Q: The target is a bacterial YgiT-type zinc finger protein.

Target sequence: MTCFECGGEIIRKTTSFIMYDTDHKPVLFEDVEAGECTQCGEKYLDGHTVEKIEKILEGGASGSTREIKVPVISLAA

Starting minibinder: NKRKKIEQFLEYMKSVSPELGEALAEVAEEAETDEEALRAMIEVLEEFEKKGRRSPSIIEYYIKLLEKILNN

Modelled complex:
């Protein structure tokens, strides 16, 4: 499969990213295996990975998890 | 060529989510132009996002892919 965006080569990489649950709270996913375009960086998740992520986002980040602190900076005013 | 990218996207979607992939394929087949097909698929995804407890981040990821095809 070639990239839908640019036609570049897709390689398998381990990556991390943030997605938001149904309450709009961020969840950081680490050690995710995904395809990534070497030319534009677009990511391609397989069905098994998507199913796992959706269950976590729907049911919350249960089990053994760690949390990170993220600064909040308001640009209002 | 948008048509080739649409076919690749549909093949990808059917492998990832057969139910969603079939719904997208139906609206893409009915469209008269490739641009109309892309816009129709985005509308289906937006409806799936509204309907339930499906993850909006995953649906928006798919919409982003389609928007990039549409705008190239």
């Amino acid at each position: 499969m070639t990239c839908f965006e640019c036609g570049g080569e897709i390689i398998r990489k381990t990556t991390s990213f943030i997605m938001y649950d149904t309450d709009h709270k961020p969840v950081l996913f680490e050690d995710v295996e995904a395809g990534e375009c070497t030319q534009c960086g677009e990511k391609y998740l397989d069905g098994h990975t998507v199913e796992k992520i959706e269950k976590i986002l729907e049911g919350g980040a249960s089990g053994s998890t760690r949390e990170i602190k993220v600064p909040v900076i308001s640009l209002a005013a | 060529n948008k048509r080739k990218k649409i076919e690749q996207f549909l093949e990808y979607m059917k492998s990832v989510s057969p139910e969603l992939g079939e719904a997208l394929a139906e609206v893409a087949e009915e469209a008269e132009t490739d641009e109309e097909a892309l816009r129709a698929m985005i509308e289906v995804l937006e409806e799936f996002e509204k309907k339930g407890r499906r993850s909006p981040s995953i649906i928006e990821y798919y919409i982003k892919l389609l928007e990039k095809i549409l705008n190239n």

A: All structures and outcomes here are computed predictions about the interface, not measurements.

Q: What does K5D+K64N do to the binder?

A: K5 rests against target F4 and hydrogen-bonds to the F4 and E5 backbone; K64 has no regular partner. The prediction is essentially unchanged, so the starting design remains the parent. D5 only grazes target F4, and N64 grazes E42, suggesting neither lysine is essential.

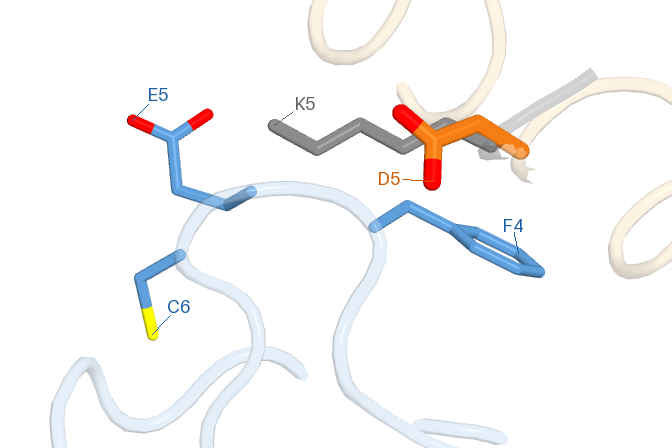
Binder K5D near target F4, E5 and C6, with the old side chain gray, the new one orange and target residues blue. Here and below, any dashes link polar atoms that lie close in one sampled model; a bond that most other predictions lack is treated as absent in the text.

Q: What about Y12W+L65K?

A: Y12 contacts target M1, F4 and Y44 and bonds to the L45 backbone; L65 touches target F4 and E42. This mutant comes out ahead in the prediction and becomes the parent. W12 keeps the tyrosine's contacts. K65 lies against target F4 and Y44, forms a salt bridge with E42 and bonds to the K43 backbone. Lysine's greasy stem and charged tip plausibly suit this mixed patch, though either mutation could drive the gain.

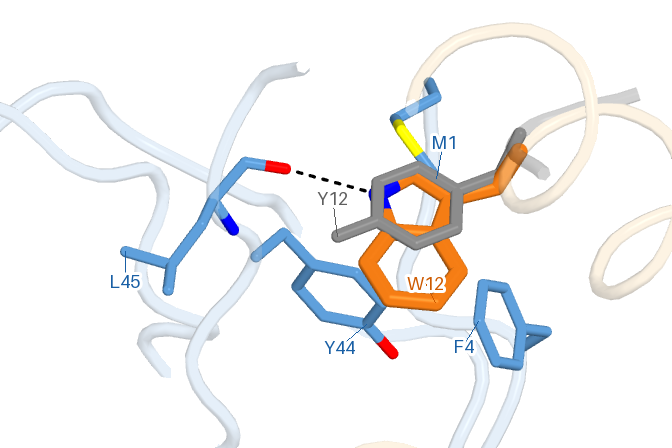
Binder Y12W beside target M1, F4, Y44 and L45.

Q: And F9T+K65H?

A: F9 leans on target F4, as does K65, which also pairs with E42. The modelled interface deteriorates sharply, and no reliable binding pose emerges. Both substitutions may strip cover from target F4, but their effects cannot be separated.

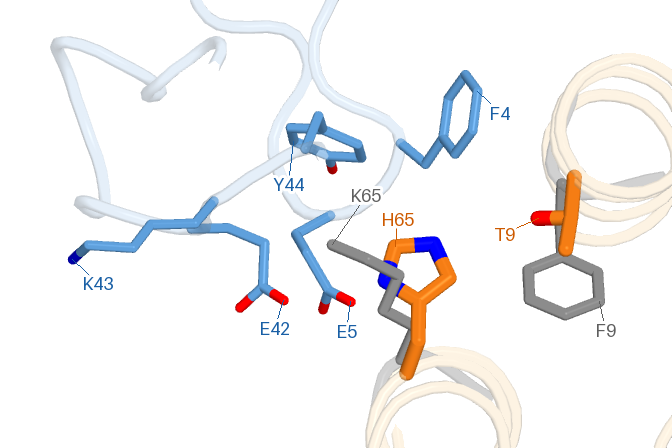
Binder F9T+K65H with target F4, E5, E42, K43 and Y44.

Q: How does F9Q+V16L fare?

A: F9 meets target F4, while V16 sits against target D46, G47 and V50. The mutant underperforms badly in silico. Its placement is uncertain; polar glutamine may suit the target's ring poorly, or leucine may fit awkwardly.

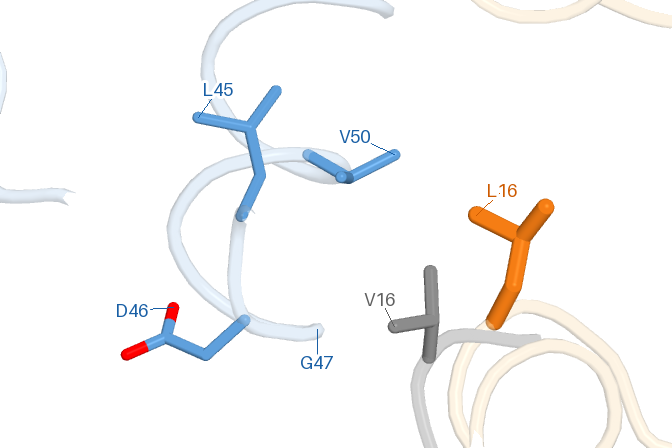
Binder V16L, overlaid on the parent's pose, near target L45, D46, G47 and V50.

Q: What happens with N72R?

A: N72, at the binder's tail, only brushes target E5. Predicted binding stays level, and the parent is kept. R72 bonds to the target's E5 backbone, but a bond from a presumably mobile terminus may be worth little.

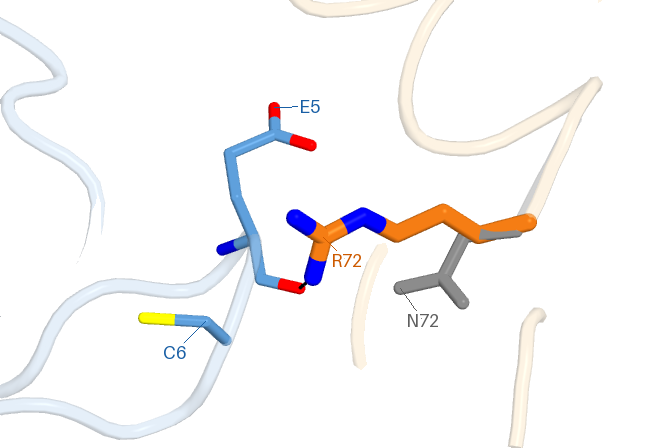
Binder N72R beside target E5 and C6.

Q: And with V16I+N72S?

A: V16 touches target D46, G47 and V50, and N72 skims E5. The mutant roughly ties in the prediction and is not kept. I16 retains target G47 and V50, while S72 has no lasting contact. Another branched hydrophobic residue seems acceptable at 16.

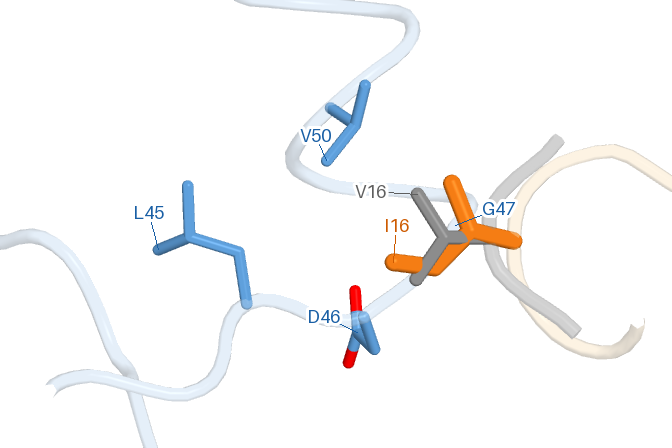
Binder V16I near target L45, D46, G47 and V50.

Q: What does S15P+G52A do?

A: S15, in the first helix, grazes target G47; loop residue G52 has no stable contact. The pair is predicted to impair binding. Their own contacts stay the same and do not explain this, although binder K5 loses its bond to the target's E5 backbone. Proline may disturb the helix.

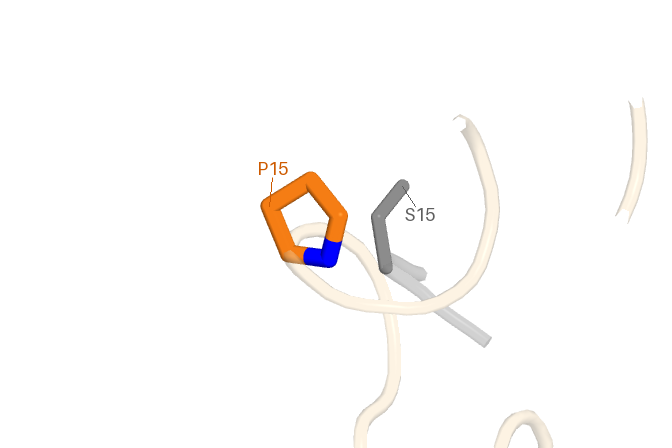
Binder S15P, with no target residue close enough to draw.

Q: How about S57A?

A: S57, in the fourth helix, touches target M19 and hydrogen-bonds to the Y20 backbone. The modelled interaction gets stronger, making this the parent. A57 keeps target M19 without the hydrogen bond, and binder Y61 now reaches M19 too. Alanine probably suits both the helix and its nonpolar neighbor.

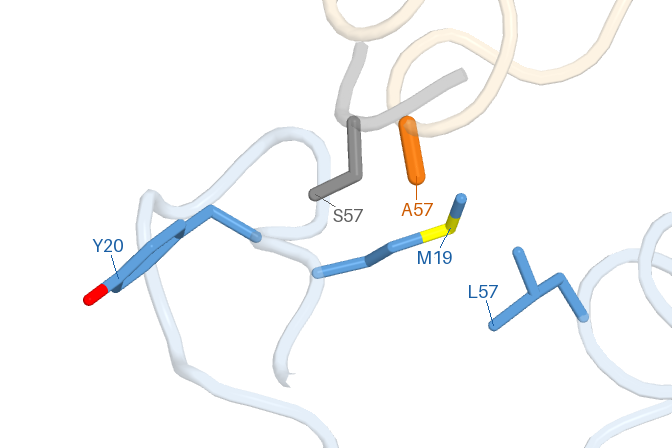
Binder S57A with target M19, Y20 and L57.

Q: What comes of I58F?

A: I58 nestles among target M19, V50, I53 and E54. The mutant falls far behind in the prediction. F58 keeps those partners and adds target L45, but binder Y61 stops packing against M19 and L45. The larger ring may crowd the tyrosine.

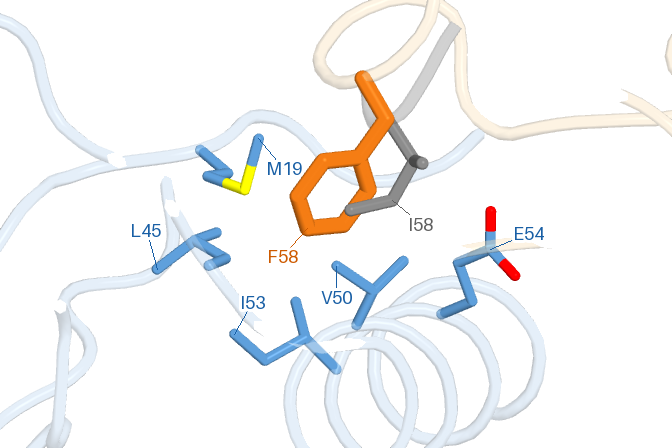
Binder I58F among target M19, L45, V50, I53 and E54.

Q: And K65P?

A: K65 engages target F4, E42, K43 and Y44. The mutation is predicted to impair binding severely, leaving no dependable pose. Proline cannot form the salt bridge and probably distorts the fourth helix.

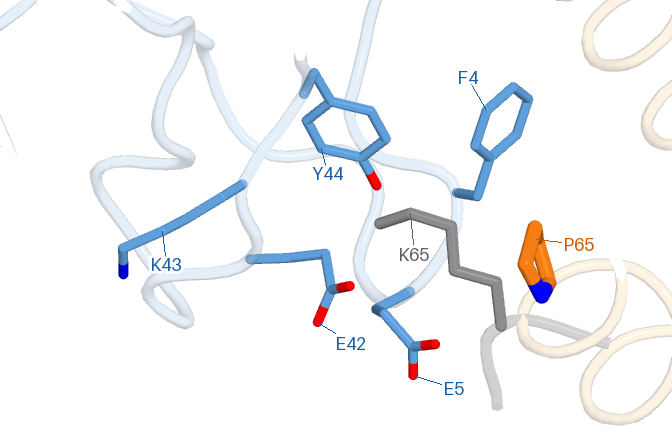
Binder K65P with target F4, E5, E42, K43 and Y44.

Q: What about W12I+S55N?

A: W12 covers target M1, F4 and Y44 and bonds to the L45 backbone; S55 touches target E54 and bonds to it through backbone. The modelled interaction gets much weaker. N55 adds target L57, but I12 loses Y44 and the L45 bond, and binder Y61 loses its own L45 bond. The missing aromatic ring is the likelier cause, though it is not isolated.

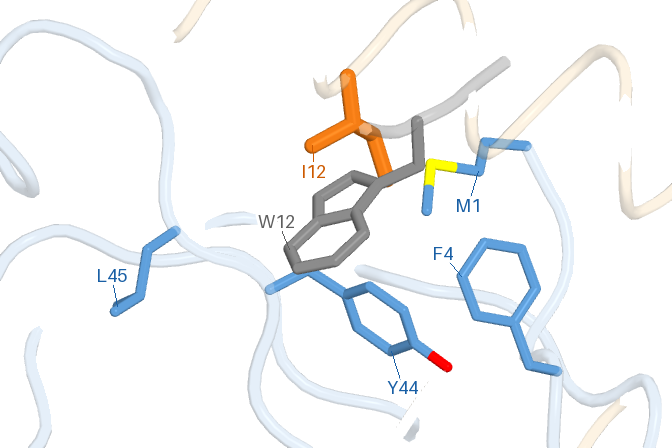
Binder W12I beside target M1, F4, Y44 and L45.

Q: How does I58L+K65D compare?

A: I58 sits in the target's patch around M19 and V50, and K65 pairs with target E42. The mutant underperforms heavily in silico, with no trustworthy placement. Aspartate may repel E42; leucine's share is unknown.

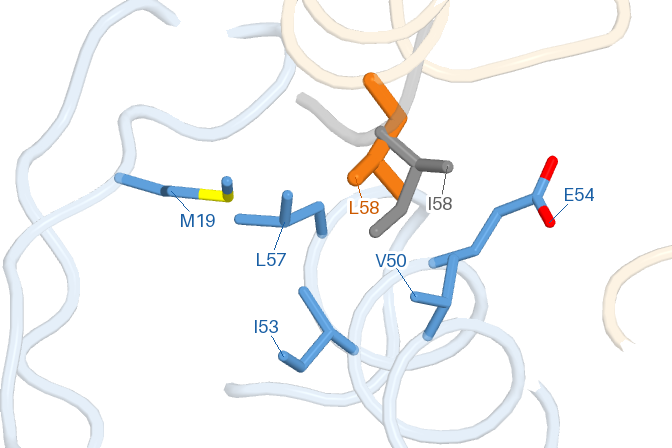
Binder I58L among target M19, V50, I53, E54 and L57.

Q: What happens with Q8K+F9L?

A: Both original residues lie against target F4. The modelled interface holds about steady, and the parent stays. K8 and L9 both keep that contact, although binder W12 loses its bond to target L45. Position 9 may need hydrophobic bulk more than a ring.

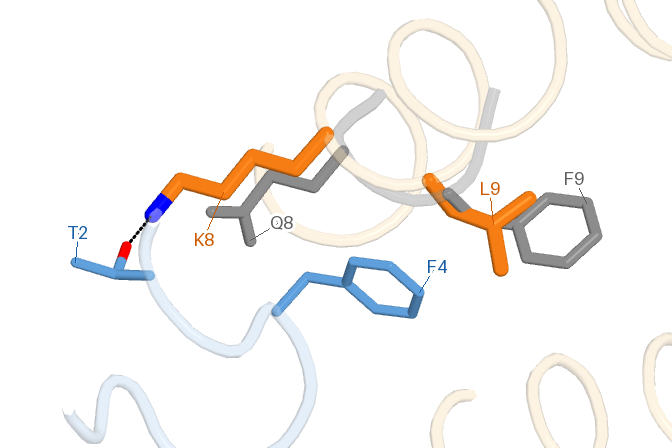
Binder Q8K+F9L near target T2 and F4.

Q: And S15F+Y61F?

A: S15 skims target G47. Y61 rests on target M19 and L45 and hydrogen-bonds to the K43 and L45 backbone. This mutant comes out far behind in the prediction. F15 remains marginal, while F61 keeps the packing but loses the bonds. That points to the missing hydroxyl, without excluding an effect of S15F.

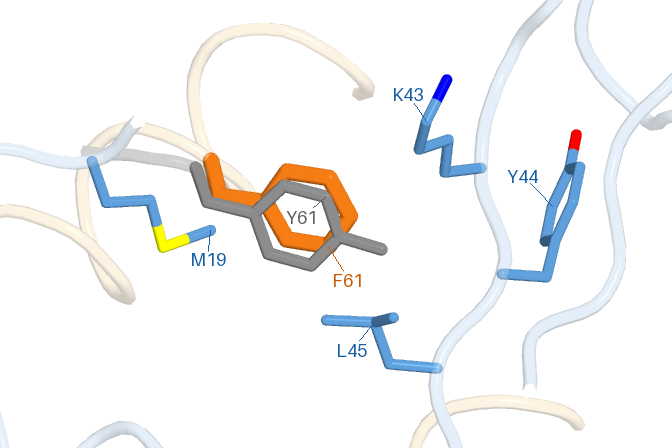
Binder Y61F with target M19, K43, Y44 and L45.

Q: What does K65G do?

A: K65 spans target F4 and Y44, bonding to E42 and the K43 backbone. The modelled interface deteriorates greatly. G65 scarcely reaches target F4, and binder Q8 loses its contact there. Removing the side chain probably costs both packing and polar anchoring, and glycine may loosen the helix.

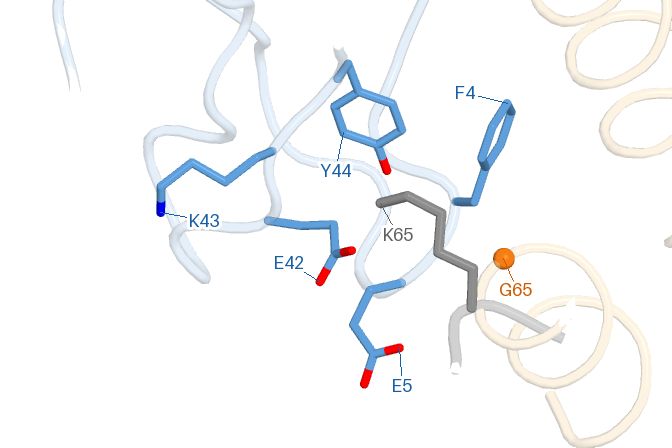
Binder K65G with target F4, E5, E42, K43 and Y44.

Q: How does R54H+S55A fare?

A: In the binder's loop, R54 brushes target E54, while S55 touches it and shares a backbone hydrogen bond. The mutant outperforms the parent in silico and replaces it. H54 hydrogen-bonds to target E54; A55 lies against target E54, L57 and E58, with backbone bonds to both glutamates. The loop seems to sit more snugly on the target's helix, though neither mutation can be credited alone.

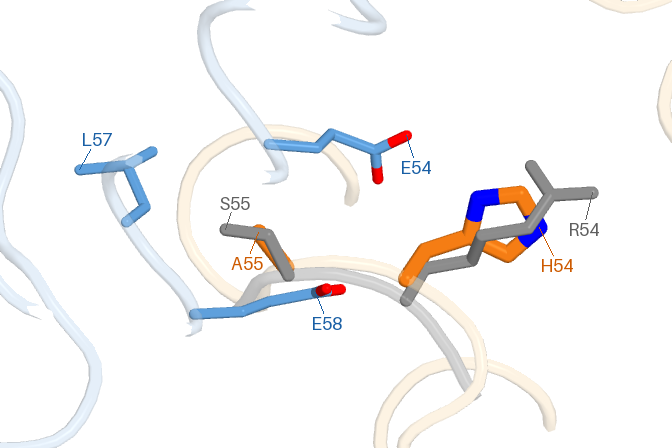
Binder R54H+S55A beside target E54, L57 and E58.

Q: Which design is best overall?

A: The one carrying Y12W+R54H+S55A+S57A+L65K, which comes out far ahead of the start in the prediction and has a confidently modelled interface.

Final sequence: NKRKKIEQFLEWMKSVSPELGEALAEVAEEAETDEEALRAMIEVLEEFEKKGRHAPAIIEYYIKKLEKILNN

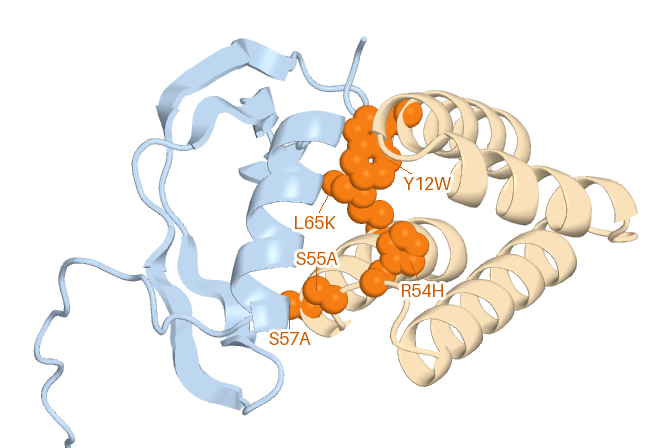
The final complex, with the target pale blue, the binder pale orange and side chains that differ from the start as orange spheres.

Q: What does this target want from a binder?

A: The predictions favor surrounding target F4 with hydrophobic surface: phenylalanine or leucine at binder position 9, and at 12 an aromatic residue, such as tryptophan, that can also bond to the target's L45 backbone. They favor lysine at binder position 65, pairing with target E42, and tyrosine at 61, reaching the target's K43 and L45 backbone.

Near target M19 and the helix carrying E54, they favor a compact fit, with binder I58, alanines at 55 and 57, and H54 as a hydrogen-bond partner.

They argue against proline within the binder's helices, extra bulk at 58 and removing the lysine at 65. From paired mutations, they also suggest avoiding polar residues at 9 and keeping both the ring at 12 and the hydroxyl at 61.